User: Here is a nanobody designed against an aspartyl protease family protein from a Candidatus Rokubacteria bacterium. How does it sit?

Target: MGQFSIKLRIWPAHTPEKGQQLEFLVDTGAAYTVVPRSILDAIGCLPSTKRTVVLPDGREEIWDLTYIVMALGGEEAPTPCLMGPSNGLTLLGAVTLEQFGLGVDPLHRRLVPVRAPIA

Starting design: EVQLVESGGGLVQTGDSLRLSCAASGSIFDDSAMAWFRQAPGKQRELVARVWLESVIKYADFAKVRFTISRDTAKQTVYLQMSSLRPEDTAVYYCAVIEGRRTYWGQGTQVTVSS

Predicted complex (target, then binder):
């Protein structure tokens, strides 16, 4: 469960005019960013591949993976995104945070810049 | 729609300090950064510093030591504290809000640093 949320805009790479703003729970326990499938379908994001996911209760499922474009604090990049249940959470995951050079300050519940270690 | 009003510019001497303020009116999305850019005559507009969520800050290399950006999210206001000013800092300083792929600009405030 994320400790705080932020509103972020997403869009498909080929149709940026179909972008929309979503409220993301920041969750470093999730590897991938997750967006409800109904939202991704509505903006035209198609499945690219699949991933095995581990649910909070330990069960495993196979979910579709797509790519979205996000802009965080004035930086824009594509990021992998799991197509989650349509009534499920919208999560900002660790892979996306690392792509943008961001971490979480757990004491103050905020995003902070981090350095990428080599080795 | 966002409107930006800069203040605090002026004529100062080398070595002086100056604080710029920029207040935003209208709604700003949480994913928006606030920033300061500058443009000297005959040069391209360049980033000075930007701040997102009061905690995610980026400085241009020339600004890292002498300038400090801060943001008061409750007031929708961004500040640029400039210290040890040099003549090469002379420029029009622009406030900006970066919202996804859109950038909203203020009209700018002149900073002139004399010898």
């Amino acid at each position: 469960m994320g400790q705080f949320s932020i509103k972020l805009r997403i869009w498909p790479a080929h149709t940026p005019e179909k972008g929309q703003q979503l409220e993301f729970l920041v969750d470093t326990g999730a590897a991938y960013t997750v967006v409800p499938r109904s939202i991704l379908d509505a903006i035209g994001c198609l499945p690219s591949t699949k991933r095995t996911v581990v649910l909070p209760d330990g069960r495993e499922e196979i979910w579709d993976l797509t790519y979205i474009v996000m802009a965080l604090g004035g930086e824009e990049a594509p990021t992998p995104c799991l197509m989650g249940p349509s009534n499920g959470l919208t999560l900002l995951g660790a892979v996306t945070l690392e792509q943008f050079g961001l971490g979480v300050d757990p004491l103050h519940r905020r995003l902070v810049p981090v350095r990428a270690p080599i080795a | 729609e966002v409107q930006l009003v800069e203040s605090g510019g002026g004529l100062v001497q080398t070595g002086d300090s100056l604080r710029l303020s920029c207040a935003a009116s209208g709604s700003i999305f949480d994913d928006s950064a606030m920033a300061w850019f500058r443009q000297a005559p005959g040069k391209q507009r360049e980033l000075v510093a930007r701040v997102w969520l009061e905690s995610v800050i980026k400085y241009a290399d020339f600004a890292k030591v002498r300038f400090t950006i801060s943001r008061d999210t409750a007031k929708q206001t961004v500040y640029l504290q400039m210290s040890s000013l040099r003549p090469e800092d002379t420029a029009v300083y622009y406030c900006a809000v970066i919202e996804g792929r859109r950038t909203y600009w203020g009209q700018g405030t002149q900073v002139t640093v004399s010898s």

Advisor: All structures and binding outcomes here come from prediction, not from laboratory measurement. Numbering runs sequentially along each chain, not by an antibody scheme.

The binder's CDR1 lies along the target strand carrying Lys7, Leu8 and Arg9. In CDR2, Trp52 rests against target Ile6, Leu8, Leu72 and Leu111, while Arg50 reaches the target's Gly73–Gly74 loop and Glu75. In CDR3, Ile98 touches that loop, and Arg101 forms a salt bridge with target Glu76.

User: What happens with threonine in place of the binder's Ser55, in CDR2?

Advisor: Computed binding is about the same, so serine stays. It lies against target Arg110 and hydrogen-bonds to the Leu111 backbone. Threonine keeps a hydroxyl, but this variant's placement is too uncertain to say whether the bond survives.

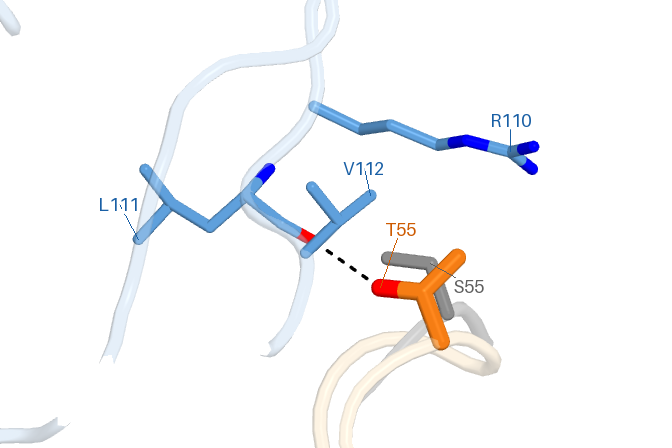
Threonine in place of Ser55 near target Arg110 and Leu111, with the old side chain gray, the new orange and target residues blue. Here and below, any dashes link polar atoms that lie close in one sampled model; a bond that most other predictions lack is treated as absent in the text.

User: And alanine in place of Gly100, in CDR3?

Advisor: Computed binding goes up sharply, making this the best design so far. Glycine only grazes the target, whereas alanine packs against its Ala71 and Glu76. Binder Ala33 loses a contact, but Asp31 gains packing on target Arg9 and Ala71 and a backbone hydrogen bond with Gly74. The added methyl probably fills a gap and steadies the loops.

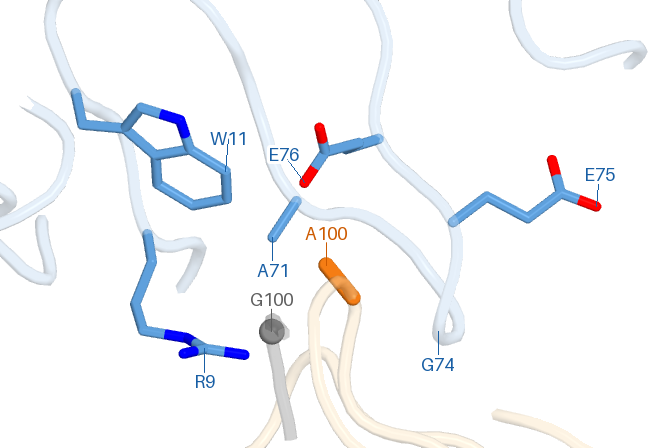
Alanine in place of Gly100, with target Ala71 and Glu76.

User: What about threonine in place of Asp31, in CDR1?

Advisor: The calculation strongly disfavors it. Aspartate forms a salt bridge with target Arg9 and hydrogen-bonds to its backbone, while its own backbone bonds to Gly73 and Gly74. The variant has no reliable pose, perhaps because neutral threonine cannot pair with arginine's charge.

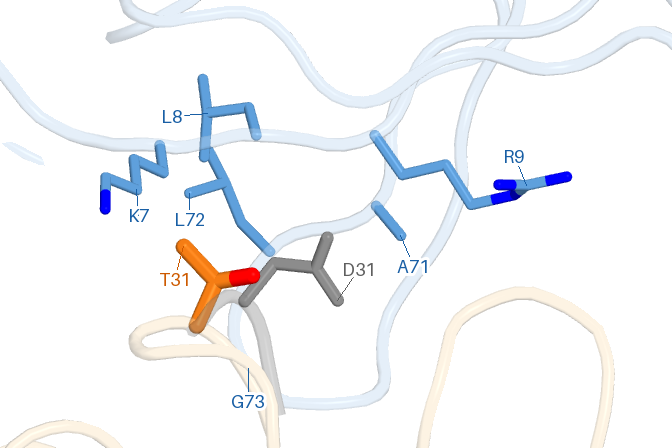
Threonine in place of Asp31, with target Leu8 and Arg9.

User: Suppose we put tyrosine in place of Arg50, phenylalanine in place of Ile57 and tryptophan in place of Arg101?

Advisor: Computed binding goes down steeply. Arg50 hydrogen-bonds to the target's Gly73 backbone, Ile57 skims Pro113, and Arg101 lies against Trp11 and Pro16 while pairing with Glu76. Tryptophan cannot make that salt bridge, but with three changes and no dependable pose, the cause stays open.

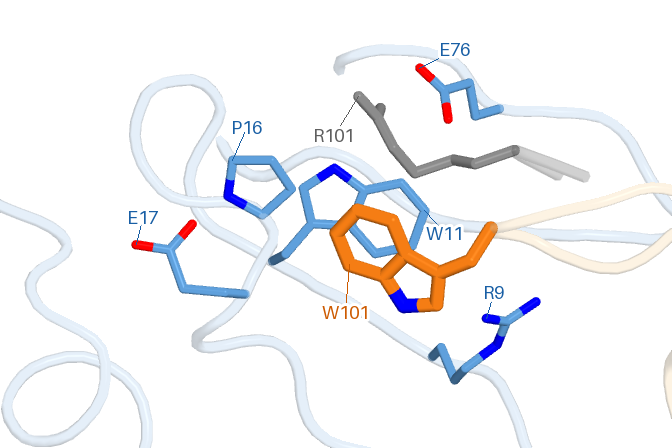
Tryptophan in place of Arg101, overlaid on the earlier pose, near target Trp11 and Glu76.

User: How about serine in place of both Phe29 and Ile98?

Advisor: That pair is heavily disfavored by the calculation and leaves the pose uncertain. Phe29 covers target Arg9, and Ile98 rests on Gly74. Small, polar serines probably give up too much packing surface.

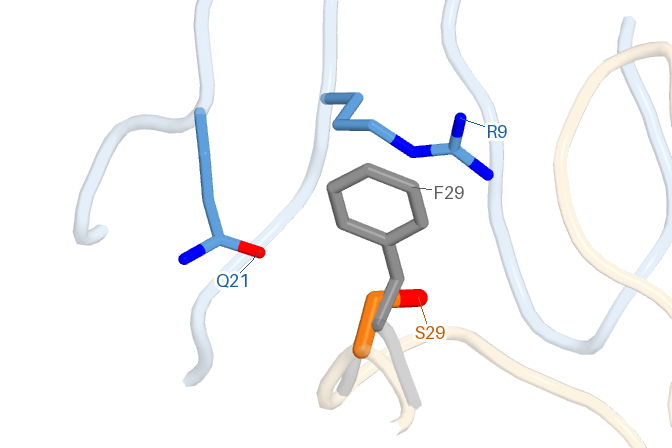
Serine in place of Phe29, overlaid on the earlier pose, near target Arg9 and Gln21.

User: In CDR2, what about phenylalanine in place of Leu53 and lysine in place of Ser55?

Advisor: Computed binding goes far down, with no settled pose. Leu53 only brushes target Ile6 and Leu111, so a ring may not fit. Lysine also removes the hydroxyl suited to the Leu111 backbone and could repel target Arg110.

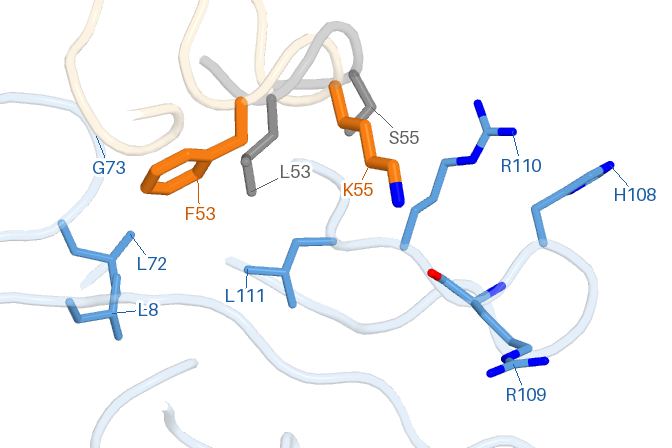
Lysine in place of Ser55 and phenylalanine in place of Leu53, overlaid on the earlier pose, near target Arg110 and Leu111.

User: And serine in place of Asp31?

Advisor: It is strongly disfavored by the calculation, and the pose is unreliable. Like threonine, serine offers a hydroxyl where the carboxylate met target Arg9, so polarity alone seems insufficient.

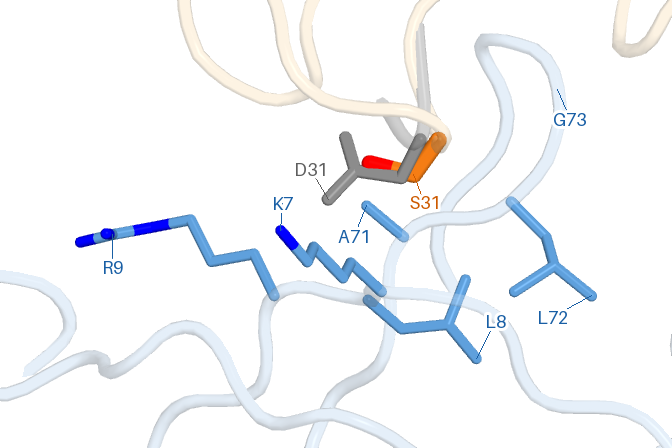
Serine in place of Asp31, with target Leu8 and Arg9.

User: What comes of asparagine in place of Lys58, glutamine in place of Glu99 and asparagine in place of Ala100?

Advisor: Computed binding goes down a long way. Lys58 has no lasting contact, and Glu99 just grazes target Arg9 and Gly74. Asparagine may crowd Ala100's spot against target Ala71 and Glu76, though the changes come together and no clear pose emerges.

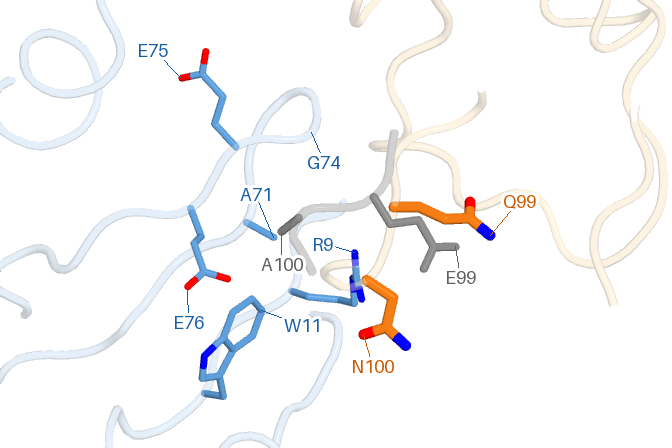
Asparagine in place of Ala100 and glutamine in place of Glu99, overlaid on the earlier pose, near target Ala71 and Glu76.

User: What about tyrosine in place of Phe29 with isoleucine in place of Leu53?

Advisor: The calculation favors this variant, and both changes enter the best design so far. Tyrosine keeps a ring on target Arg9, isoleucine still barely reaches Leu111, and binder Val56 loses its contact with that leucine. These contacts do not explain the gain.

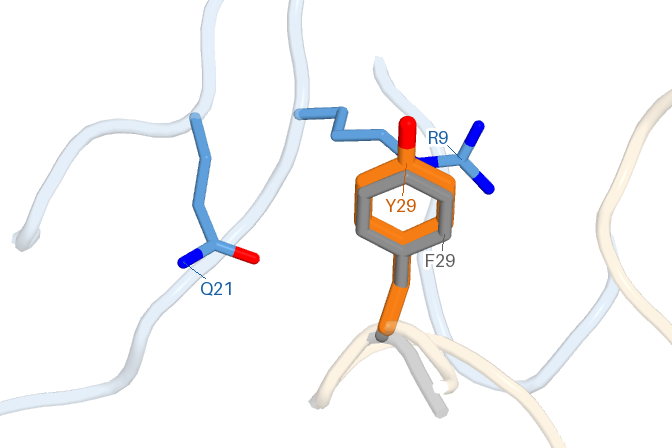
Tyrosine in place of Phe29, with target Arg9 and Gln21.

User: And alanine in place of Ser32, in CDR1?

Advisor: Computed binding holds about level, so serine stays. Both residues merely brush target Gly73 and Gly74, suggesting the hydroxyl contributes little.

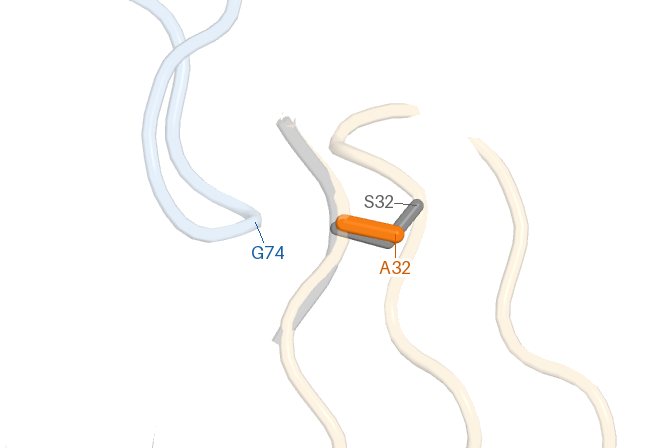
Alanine in place of Ser32, with target Gly74.

User: How do phenylalanine in place of Tyr29, threonine in place of Ser55 and lysine in place of Arg102 fare?

Advisor: The calculation is roughly indifferent, and none is kept. Either ring covers target Arg9, and neither residue at binder position 102 holds a contact. Threonine retains the bond to target Leu111 and adds packing on Val112, while binder Glu54 pairs with target Arg110, without net benefit.

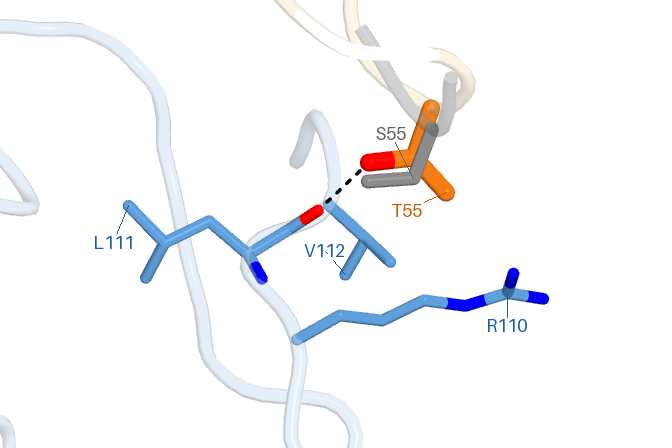
Threonine in place of Ser55, with target Arg110, Leu111 and Val112.

User: What about glutamine in place of both Asp31 and Ile98, with tyrosine in place of Trp52?

Advisor: Computed binding goes down sharply, and placement becomes uncertain. The variant removes the charge facing target Arg9, shrinks the ring against Leu8, Leu72 and Leu111, and puts a polar group by Gly74. Any of these could be responsible.

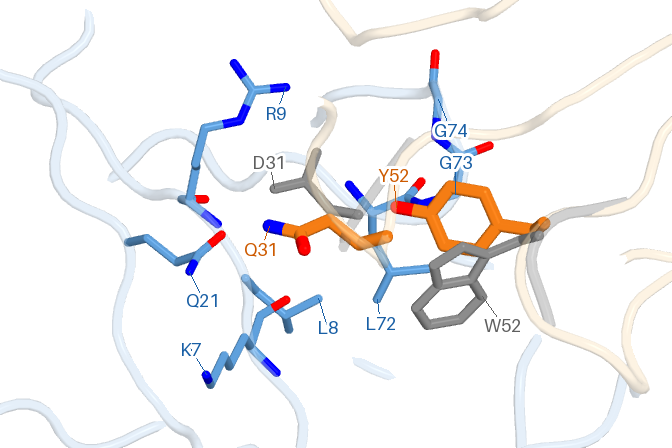
Glutamine in place of Asp31 and tyrosine in place of Trp52, overlaid on the earlier pose, near target Arg9 and Leu72.

User: And alanine in place of Ser32, threonine in place of Ser55 and serine in place of Ala100?

Advisor: Computed binding goes up, and all three join the best design so far. Where alanine only packed against target Ala71 and Glu75, Ser100 packs on Glu75 and Glu76, hydrogen-bonds to Glu76 and bonds backbone to backbone with Gly74. Thr55 again reaches target Val112, Glu54 pairs with Arg110, and Ala32 barely makes contact. Binder Val56 leaves target Leu102. The small hydroxyl at 100 plausibly helps, but no variant isolates it.

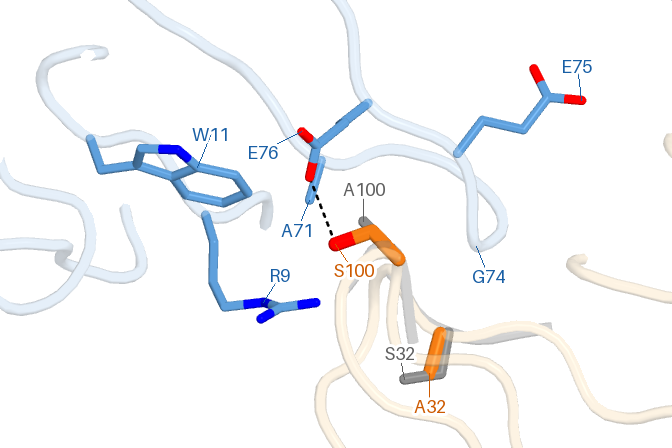
Serine in place of Ala100 and alanine in place of Ser32, with target Gly74 and Glu76.

User: What happens with histidine in place of Ala33, glycine in place of Arg50 and glutamate in place of Trp52?

Advisor: The calculation heavily disfavors them and finds no trustworthy pose. Histidine adds bulk where alanine skims the target's glycine loop, glycine cannot make Arg50's bond to Gly73, and glutamate brings charge to the target's leucine patch. Each could hurt.

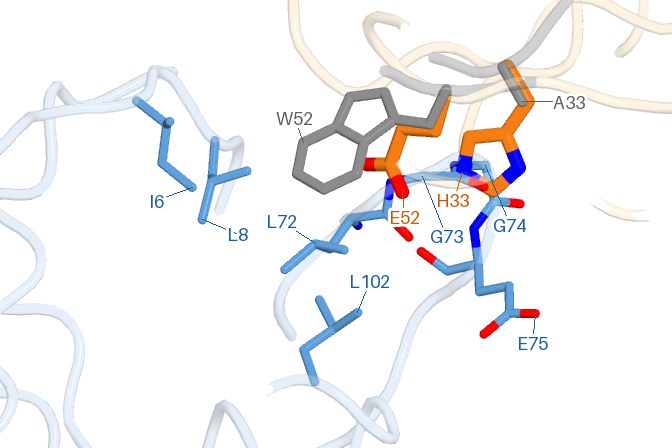
Glutamate in place of Trp52 and histidine in place of Ala33, overlaid on the earlier pose, near target Leu8, Leu72 and Gly73.

User: How about histidine in place of Arg50, leucine in place of Glu54 and asparagine in place of Thr55?

Advisor: Computed binding goes down markedly, leaving the pose in doubt. Leucine cannot keep Glu54's salt bridge with target Arg110, and the other changes may disturb the backbone bonds to target Gly73 and Leu111.

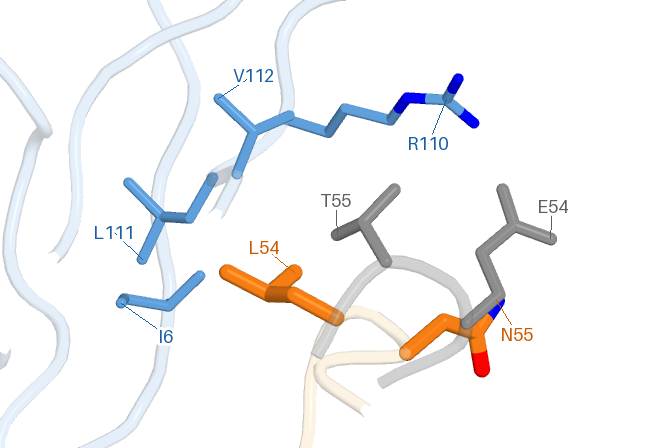
Asparagine in place of Thr55 and leucine in place of Glu54, overlaid on the earlier pose, near target Arg110 and Leu111.

User: And aspartate in place of both Tyr29 and Ala32?

Advisor: This variant is strongly disfavored by the calculation and has no firm pose. It removes the ring on target Arg9 and puts charge beside Gly74. Extra acids near that arginine apparently do not compensate.

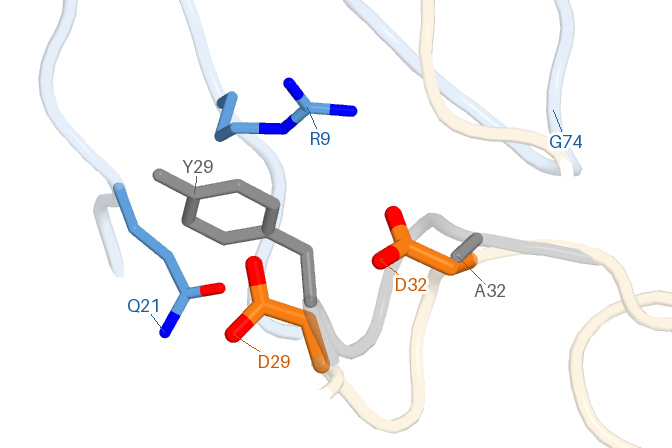
Aspartate in place of Tyr29 and Ala32, overlaid on the earlier pose, near target Arg9 and Gly74.

User: What about glutamine in place of Asp31 alone?

Advisor: Computed binding goes down steeply, again without a reliable pose. Glutamine can hydrogen-bond but is longer and uncharged. Together with serine and threonine, it suggests that the salt bridge to target Arg9 matters.

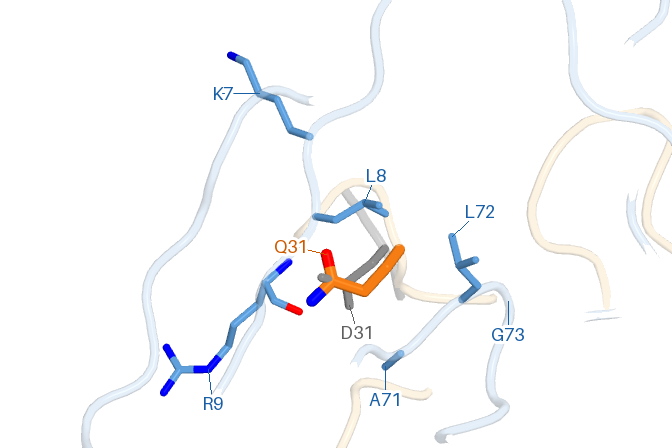
Glutamine in place of Asp31, with target Leu8 and Arg9.

User: And histidine in place of Arg50 alone?

Advisor: The calculation strongly disfavors it, and the pose is unresolved. Shorter and mostly neutral, histidine probably cannot replace arginine's hydrogen bond to the target's Gly73 backbone. This change could by itself explain the drop in the earlier variant containing it.

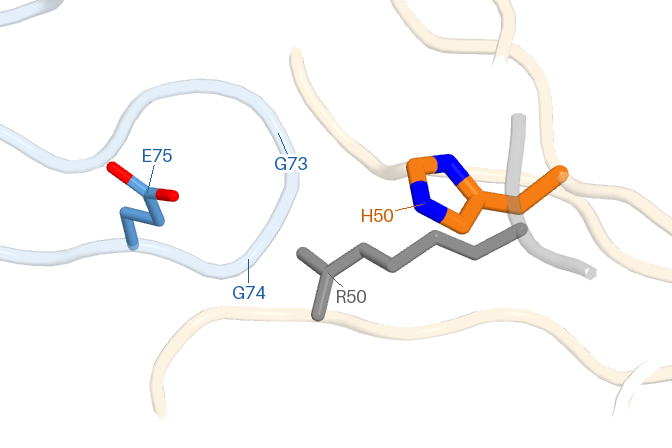
Histidine in place of Arg50, with target Gly73 and Glu75.

User: Which design is best overall, and what does this target want?

Advisor: The best carries Tyr29, Ala32, Ile53, Thr55 and Ser100. Its computed binding is far above the starting design's, and its interface is confidently predicted.

Final design: EVQLVESGGGLVQTGDSLRLSCAASGSIYDDAAMAWFRQAPGKQRELVARVWIETVIKYADFAKVRFTISRDTAKQTVYLQMSSLRPEDTAVYYCAVIESRRTYWGQGTQVTVSS

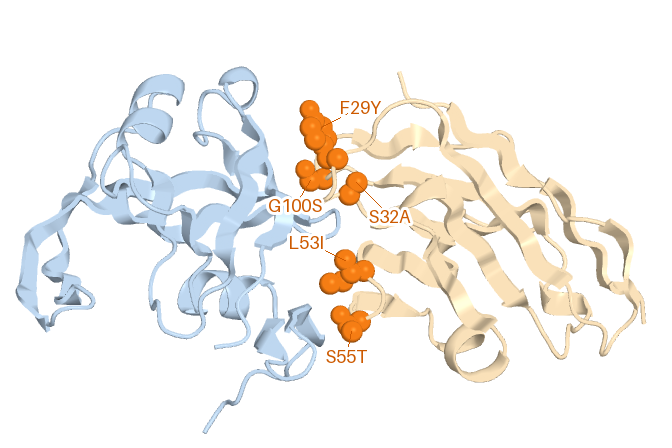
The final complex, with the target pale blue, the binder pale orange and side chains differing from the start as orange spheres.

The predictions most clearly favor Asp31 against target Arg9, Arg50 reaching the Gly73 backbone, and a small side chain at binder position 100, alanine or serine, beside Glu76. They also favor a ring at 29 over target Arg9 and serine or threonine at 55 by the Leu111 backbone.

Trp52 on the target's leucines, Ile98 on Gly74, and the salt bridges from Glu54 to target Arg110 and Arg101 to target Glu76 look worth keeping, though they are only changed in combinations. Avoid neutral replacements for Asp31 and shorter ones for Arg50, and be wary of charge on the leucine patch or bulk beside the glycine loop.